Biochemist: What surface does this nanobody cover on its target, the protein component of bacterial ribonuclease P?

The target is: MTVVSNRLSQQMRLRKSFEFKEVKERGMRFRDNALWVQGYVDESIDHSKVGIIATKRLGGAVQRNLAKRRIRELFRQSQYLIKPGSHIVVLPRTDSLSLPFGELQKRFLKLIGKTFIKR

The starting binder is: QVQLVESGGGLVQPGGSLRLSCAASGFTFSSYYMNWVRQPPGKGLEWVSDINPSRGQTTYADSVEGRFTIIRDNDKKMVYLQMTSLKTEDTAVYYCARGNDNDFDLGDPELLEYEGQGTQVTVSS

Predicted starting complex, target first:
Amino acid sequence: MTVVSNRLSQQMRLRKSFEFKEVKERGMRFRDNALWVQGYVDESIDHSKVGIIATKRLGGAVQRNLAKRRIRELFRQSQYLIKPGSHIVVLPRTDSLSLPFGELQKRFLKLIGKTFIKR
Amino acid sequence: QVQLVESGGGLVQPGGSLRLSCAASGFTFSSYYMNWVRQPPGKGLEWVSDINPSRGQTTYADSVEGRFTIIRDNDKKMVYLQMTSLKTEDTAVYYCARGNDNDFDLGDPELLEYEGQGTQVTVSS
Repeated sequence: MTVVSNRLSQQMRLRKSFEFKEVKERGMRFRDNALWVQGYVDESIDHSKVGIIATKRLGGAVQRNLAKRRIRELFRQSQYLIKPGSHIVVLPRTDSLSLPFGELQKRFLKLIGKTFIKR
Repeated sequence: QVQLVESGGGLVQPGGSLRLSCAASGFTFSSYYMNWVRQPPGKGLEWVSDINPSRGQTTYADSVEGRFTIIRDNDKKMVYLQMTSLKTEDTAVYYCARGNDNDFDLGDPELLEYEGQGTQVTVSS
């Protein structure tokens, strides 16, 4: 069942408060009704990181974990398209929970395509 | 202690203009995202606009893009909202809100920090 490419590596996750603070201070914001995104690119760094903020408006722990899992899968599937040095935080909105994965993916790629996708 | 004081609201006809002000004190103003959030009559809070503390990037809700401009003055510790081409649906109490000190908010009205009473904008014929 598990495919090797299904996991987001530990190095690609934002974990520490200072990492989120850097994104908050340096990042540009992009939004639609399902996903809010903030991030920056540091071209001097050759790896990218993603963080996910799942708020209580999503529901209980089950809903929040589901939202996080879906966003991690988006990053996993897109990782080779994303510019090196991208530091991205995603805040899924309640509307994201009801979207089919393919639609969520289309919205995600549109939001990050302006700044974070390789040309 | 954090203080945010909104002013500049009033009654205006559709198509008109207003400039809202927010005077900030009690915190390192230049380190925080500042936001405008509004509450239309009988409805919940709606995020309107924000402005980045470092690079001055501004973003806007789709409903106000092209008509509203957020401005900050770090020396005066002021945030402004220049509103033009006002519509009746812009009628609301407008609040100035600081980005959350401890959590990543991205402008979510539930996560922002409010201290002021707001300023009423009424757009009516």

Structural biologist: It covers a sheet of strands and the neighbouring helices, where hydrophobic side chains lie among basic ones such as the target's Arg29, Arg31, Arg57 and Arg93. Numbering runs sequentially along each chain, without an antibody scheme. The interfaces are computer models, and all binding effects are predicted from them rather than measured.

Biochemist: What does the first step, S54Y in the binder's CDR2, do?

Structural biologist: The modelled interaction gets stronger. Serine only grazes the target's Glu25, whereas the larger tyrosine rests against it, probably adding buried surface. The binder's Tyr33 also gains a hydrogen bond to the backbone of target Lys24. S54Y joins the running best.

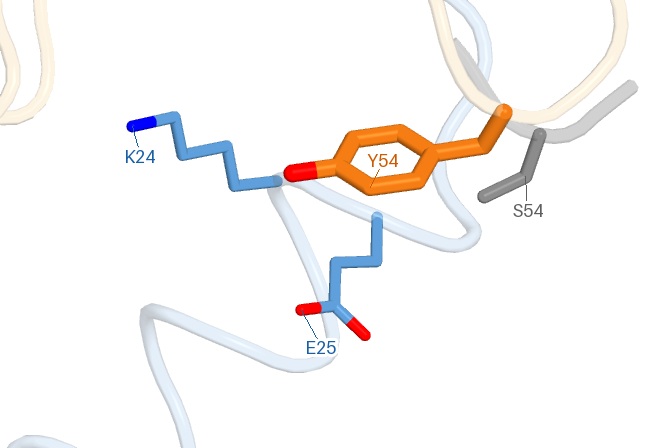
S54Y beside target Lys24 and Glu25, with the old side chain gray, the new one orange and target residues blue. Each close-up shows one of several predicted models, with close polar atoms joined by dashes; the text goes by what most predictions agree on, which may be fewer bonds.

Biochemist: And G107D, in CDR3?

Structural biologist: It makes the modelled interaction far weaker. Glycine skims the target's Arg29, Arg31 and Trp36, and with aspartate the binder cannot be placed reliably. Despite the nearby positive charges, there may be no room for a side chain. Glycine stays.

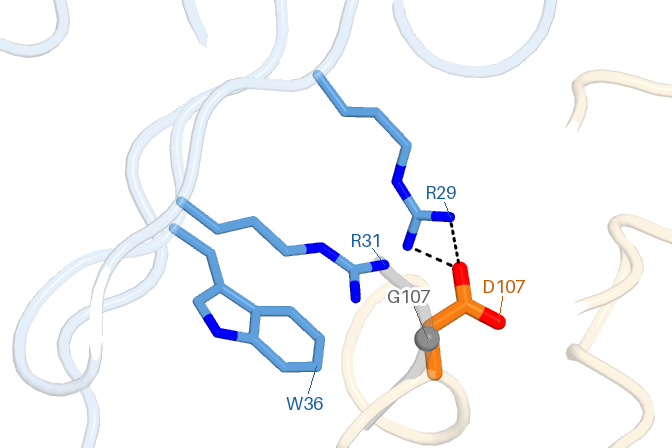
G107D near target Arg29, Arg31 and Trp36.

Biochemist: What about D103I, in the same loop?

Structural biologist: This mutation strengthens the modelled interaction. Neither residue touches the target consistently, so the contacts don't explain why. The running best now carries S54Y and D103I.

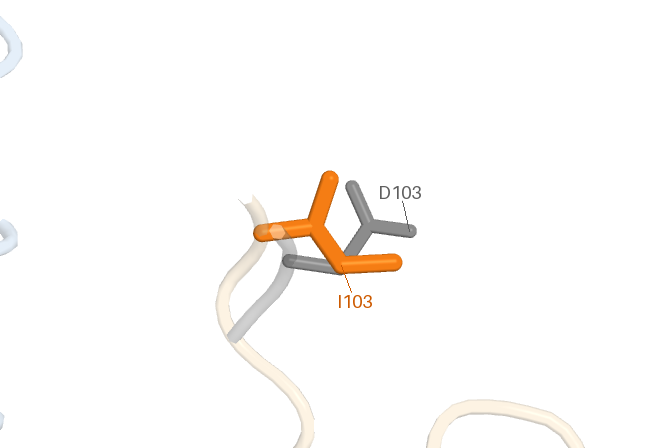
D103I, with no target residue close enough to draw.

Biochemist: Back in CDR2, how does R55N fare?

Structural biologist: The modelled interaction is about the same. Arginine has no lasting partner in this design, and asparagine merely brushes the target's Gly27 and Met28, so little seems lost or gained. Arg55 is kept.

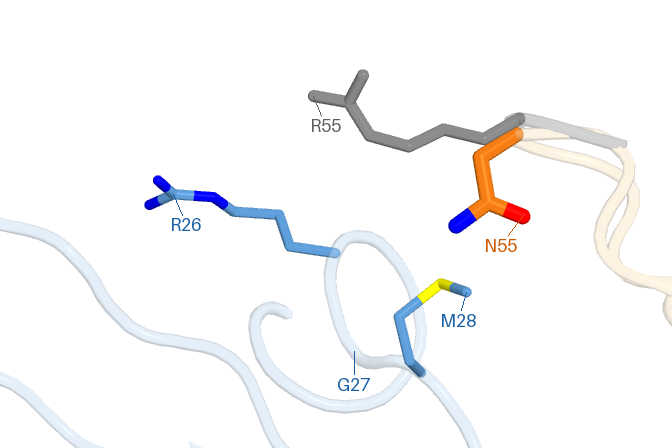
R55N near target Arg26, Gly27 and Met28.

Biochemist: What happens with L106D, in the middle of CDR3?

Structural biologist: The modelled interaction weakens sharply, so leucine stays. It lies against the target's Arg29, Trp36, Val37, Gln38 and Leu91, while aspartate instead forms salt bridges with Lys24 and Arg29. Other contacts rearrange, with the binder's Asp105 switching from target Arg29 to Arg93. New charge pairs apparently cannot replace the hydrophobic packing.

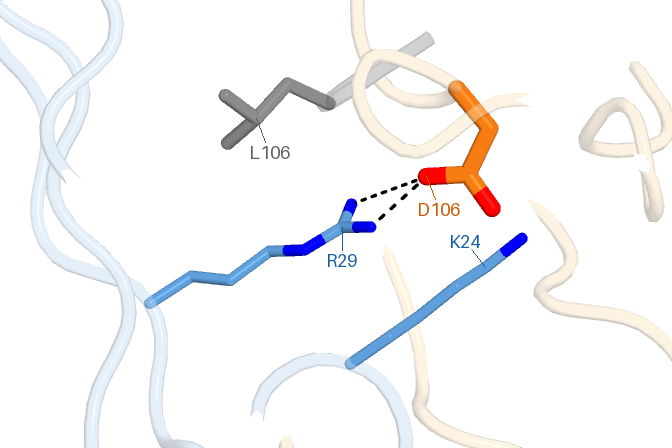
L106D with target Lys24 and Arg29, the old binder laid onto the new pose.

Biochemist: The next step is G107D again. What comes of it?

Structural biologist: Once more the modelled interaction is far weaker than for the running best. Glycine's light touch on the sheet gives way to an uncertain placement, again suggesting a tight space, and the mutation is dropped.

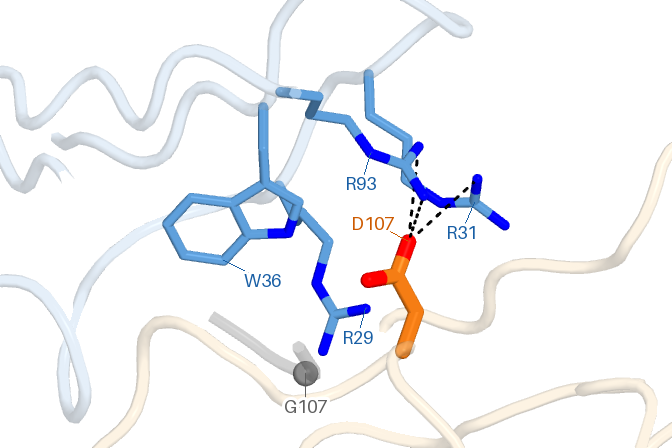
G107D with target Arg29, Arg31, Trp36 and Arg93.

Biochemist: And F104R, also in CDR3?

Structural biologist: That gives a much weaker modelled interaction and is set aside. Phenylalanine nestles among the target's Phe20, Val23, Lys24, Gln38, Ile53 and Val89. Arginine yields no dependable arrangement, probably because this largely nonpolar pocket accommodates charge poorly.

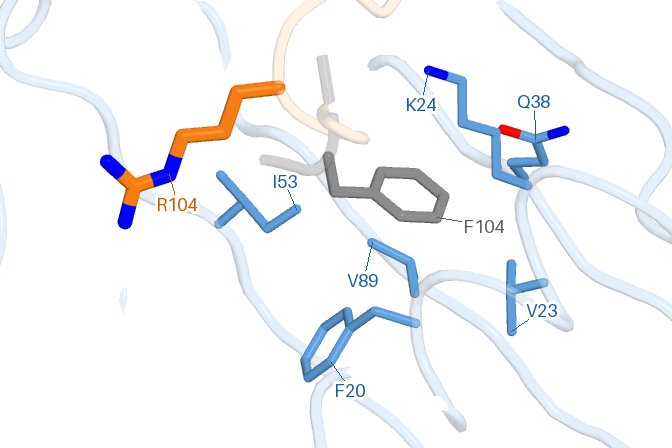
F104R among target Phe20, Val23, Ile53 and Val89.

Biochemist: What does T59Q do, at the end of CDR2?

Structural biologist: It greatly weakens the modelled interaction. Glutamine preserves threonine's hydrogen bond to target Arg31 and adds one to the Arg29 backbone. However, the binder's Gln57 loses its own bond to that backbone, Tyr33 its bond to target Lys24, and Leu106 its packing against Arg29. The longer side chain may displace its neighbours. Threonine remains.

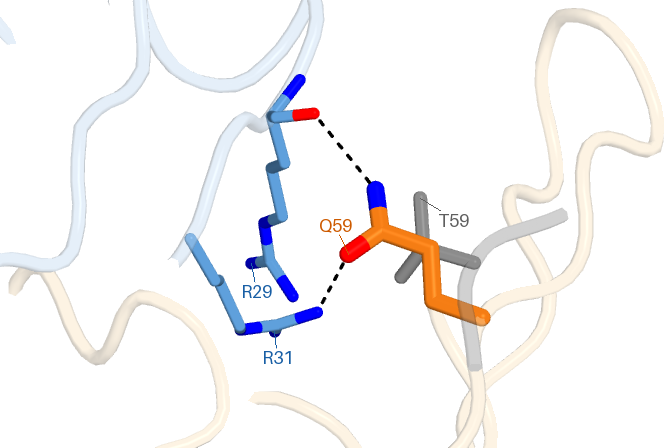
T59Q beside target Arg29 and Arg31.

Biochemist: How about L106F?

Structural biologist: The modelled interaction gets much weaker, and leucine is retained. Phenylalanine keeps most of its contacts, trading target Arg29 for Val89, but the binder's Tyr33 and Leu111 lose contacts with target Lys24 and Thr55, respectively. Together with L106D, this suggests that shape matters here as well as hydrophobicity.

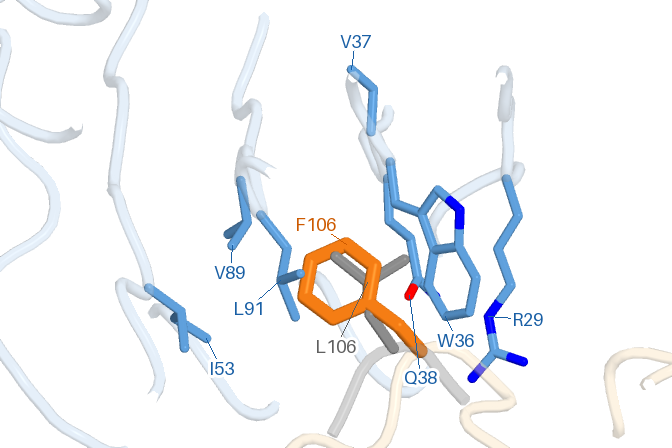
L106F among target Arg29, Trp36, Val89 and Leu91.

Biochemist: What follows from F104E?

Structural biologist: A far weaker modelled interaction, so the running best stands. In place of the ring's extensive packing, there is no trustworthy position for the binder. Glutamate fares like arginine, which suggests that burying either charge is costly.

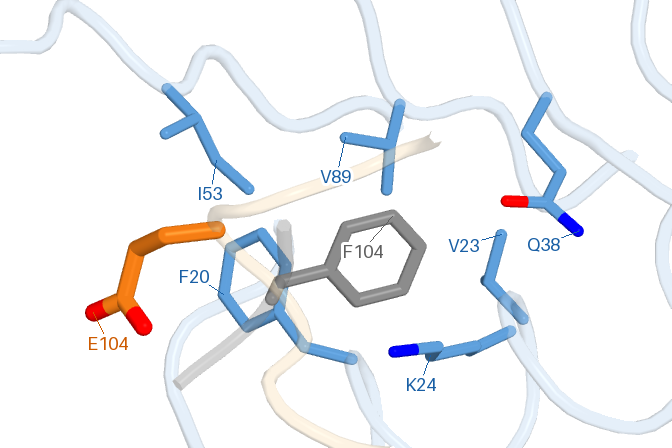
F104E among target Phe20, Val23, Ile53 and Val89.

Biochemist: Further along CDR3, what about D108V?

Structural biologist: The modelled interaction is weaker. Aspartate forms salt bridges with the target's Arg57 and Arg93, whereas valine leans on Trp36 and Leu91. The binder's Tyr33 and Leu111 also lose contacts. The nonpolar packing seems not to repay the lost charge pairing, so aspartate stays.

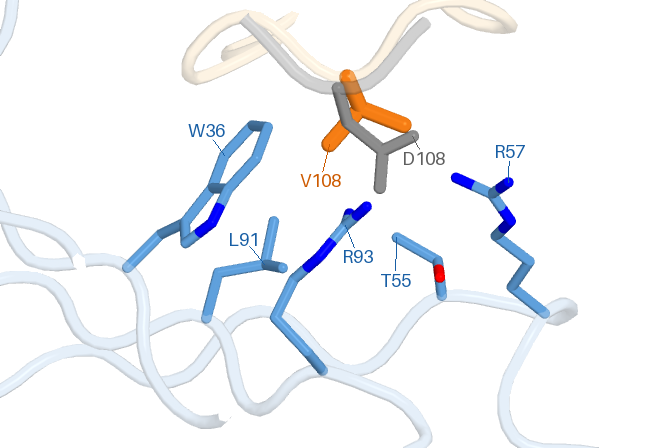
D108V near target Trp36, Arg57, Leu91 and Arg93.

Biochemist: And the nearby mutation D105K?

Structural biologist: It leaves the modelled interaction far weaker and is discarded. Aspartate makes a salt bridge with target Arg29. Lysine would presumably repel that arginine, though its complex is too uncertain to show contacts.

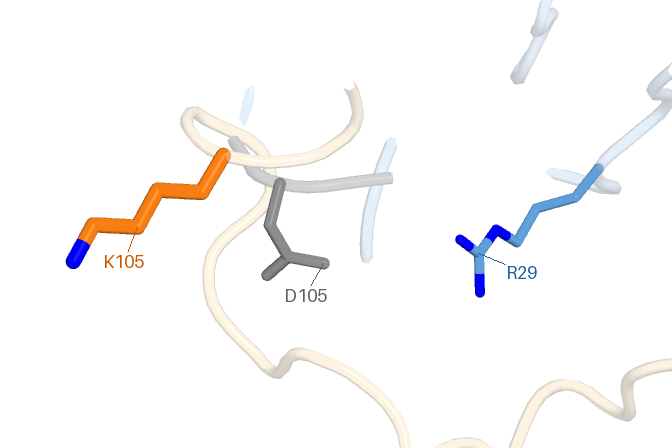
D105K beside target Arg29.

Biochemist: How does F104H compare?

Structural biologist: The modelled interaction is essentially unchanged. Histidine touches the same six target residues and adds hydrogen bonds to Gln38 and the Phe20 backbone, while the binder's Glu110 gains bonds to the backbones of target Lys56 and Arg57. A probably neutral ring seems acceptable, with the new bonds perhaps offsetting the cost of burying polar atoms. The mutation is not carried forward.

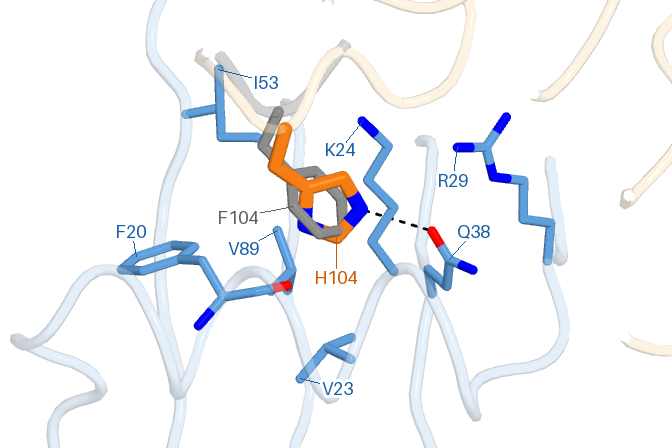
F104H among target Phe20, Val23, Lys24 and Gln38.

Biochemist: What is the effect of P109L, in CDR3?

Structural biologist: The modelled interaction becomes much weaker. Proline sits against target Trp36, while leucine finds no stable contact. The binder's Arg55 and Gln57 pick up contacts with target Arg26, but its Trp47 leaves Trp36, and hydrogen bonds to target Arg29 and Arg31 disappear. Proline, which may brace the loop, is kept.

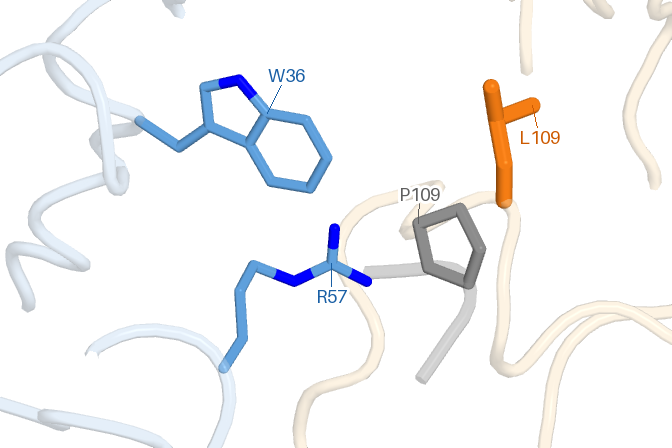
P109L near target Trp36 and Arg57.

Biochemist: And P109Y at that position?

Structural biologist: Tyrosine also weakens the modelled interaction greatly, so proline remains. No convincing complex emerges to show anything replacing the contact with target Trp36. Both substitutions fit a need for a compact, rigid residue.

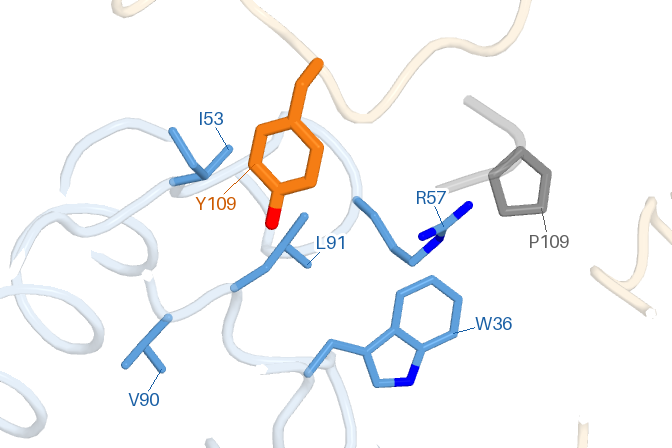
P109Y laid onto the earlier design's pose, near target Trp36, Arg57 and Leu91.

Biochemist: What does F104L do?

Structural biologist: The modelled interaction gets stronger, and the mutation enters the running best. Leucine holds on to the target's Val23, Lys24, Ile53 and Val89 but gives up Phe20 and Gln38. Elsewhere, the binder's Tyr54 gains packing against target Lys24, and its Arg55 engages Glu25 and Arg26, although its Leu106 leaves Arg29. A smaller nonpolar side chain may let CDR2 settle closer to the helix.

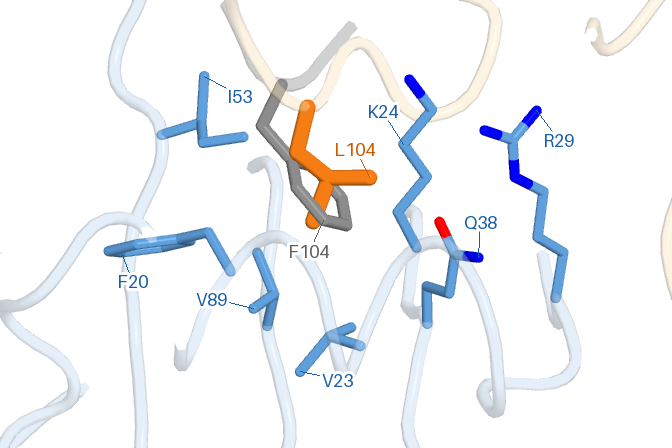
F104L among target Val23, Lys24, Ile53 and Val89.

Biochemist: Which design is best overall?

Structural biologist: The one combining S54Y, D103I and F104L. Its modelled interaction is far stronger than the starting binder's, and the predicted interface is moderately confident.

Its sequence is: QVQLVESGGGLVQPGGSLRLSCAASGFTFSSYYMNWVRQPPGKGLEWVSDINPYRGQTTYADSVEGRFTIIRDNDKKMVYLQMTSLKTEDTAVYYCARGNDNILDLGDPELLEYEGQGTQVTVSS

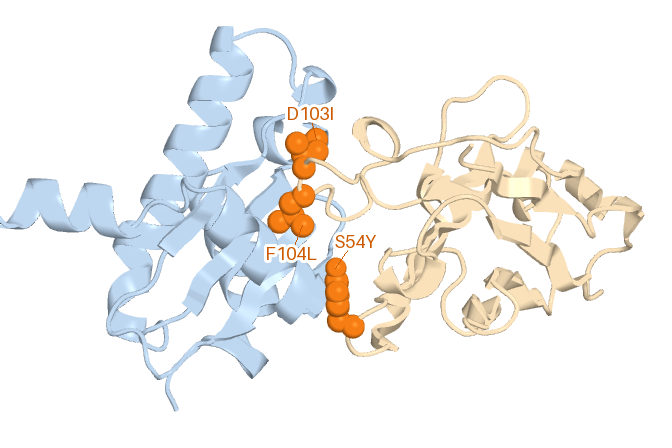
The whole final complex, with the target pale blue, the binder pale orange and side chains that differ from the start as orange spheres.

Biochemist: So what does this target want from a binder?

Structural biologist: The predictions favor a well-fitted nonpolar core in CDR3, flanked by acids. Binder position 104 prefers an uncharged side chain, with leucine ahead of phenylalanine and histidine, and 106 prefers leucine to aspartate or phenylalanine. Asp105 pairs with target Arg29, and Asp108 with target Arg57 and Arg93. The binder's Asp50 and Glu110 also form salt bridges, though no step tests them.

Around that core, the predictions favor tyrosine at 54 against the helix, the short Thr59 bonded to target Arg31, and isoleucine at 103 for reasons the contacts leave open. They argue against charge at 104 or 106, removing the acids at 105 and 108, and putting bulkier residues in place of Gly107 or Pro109.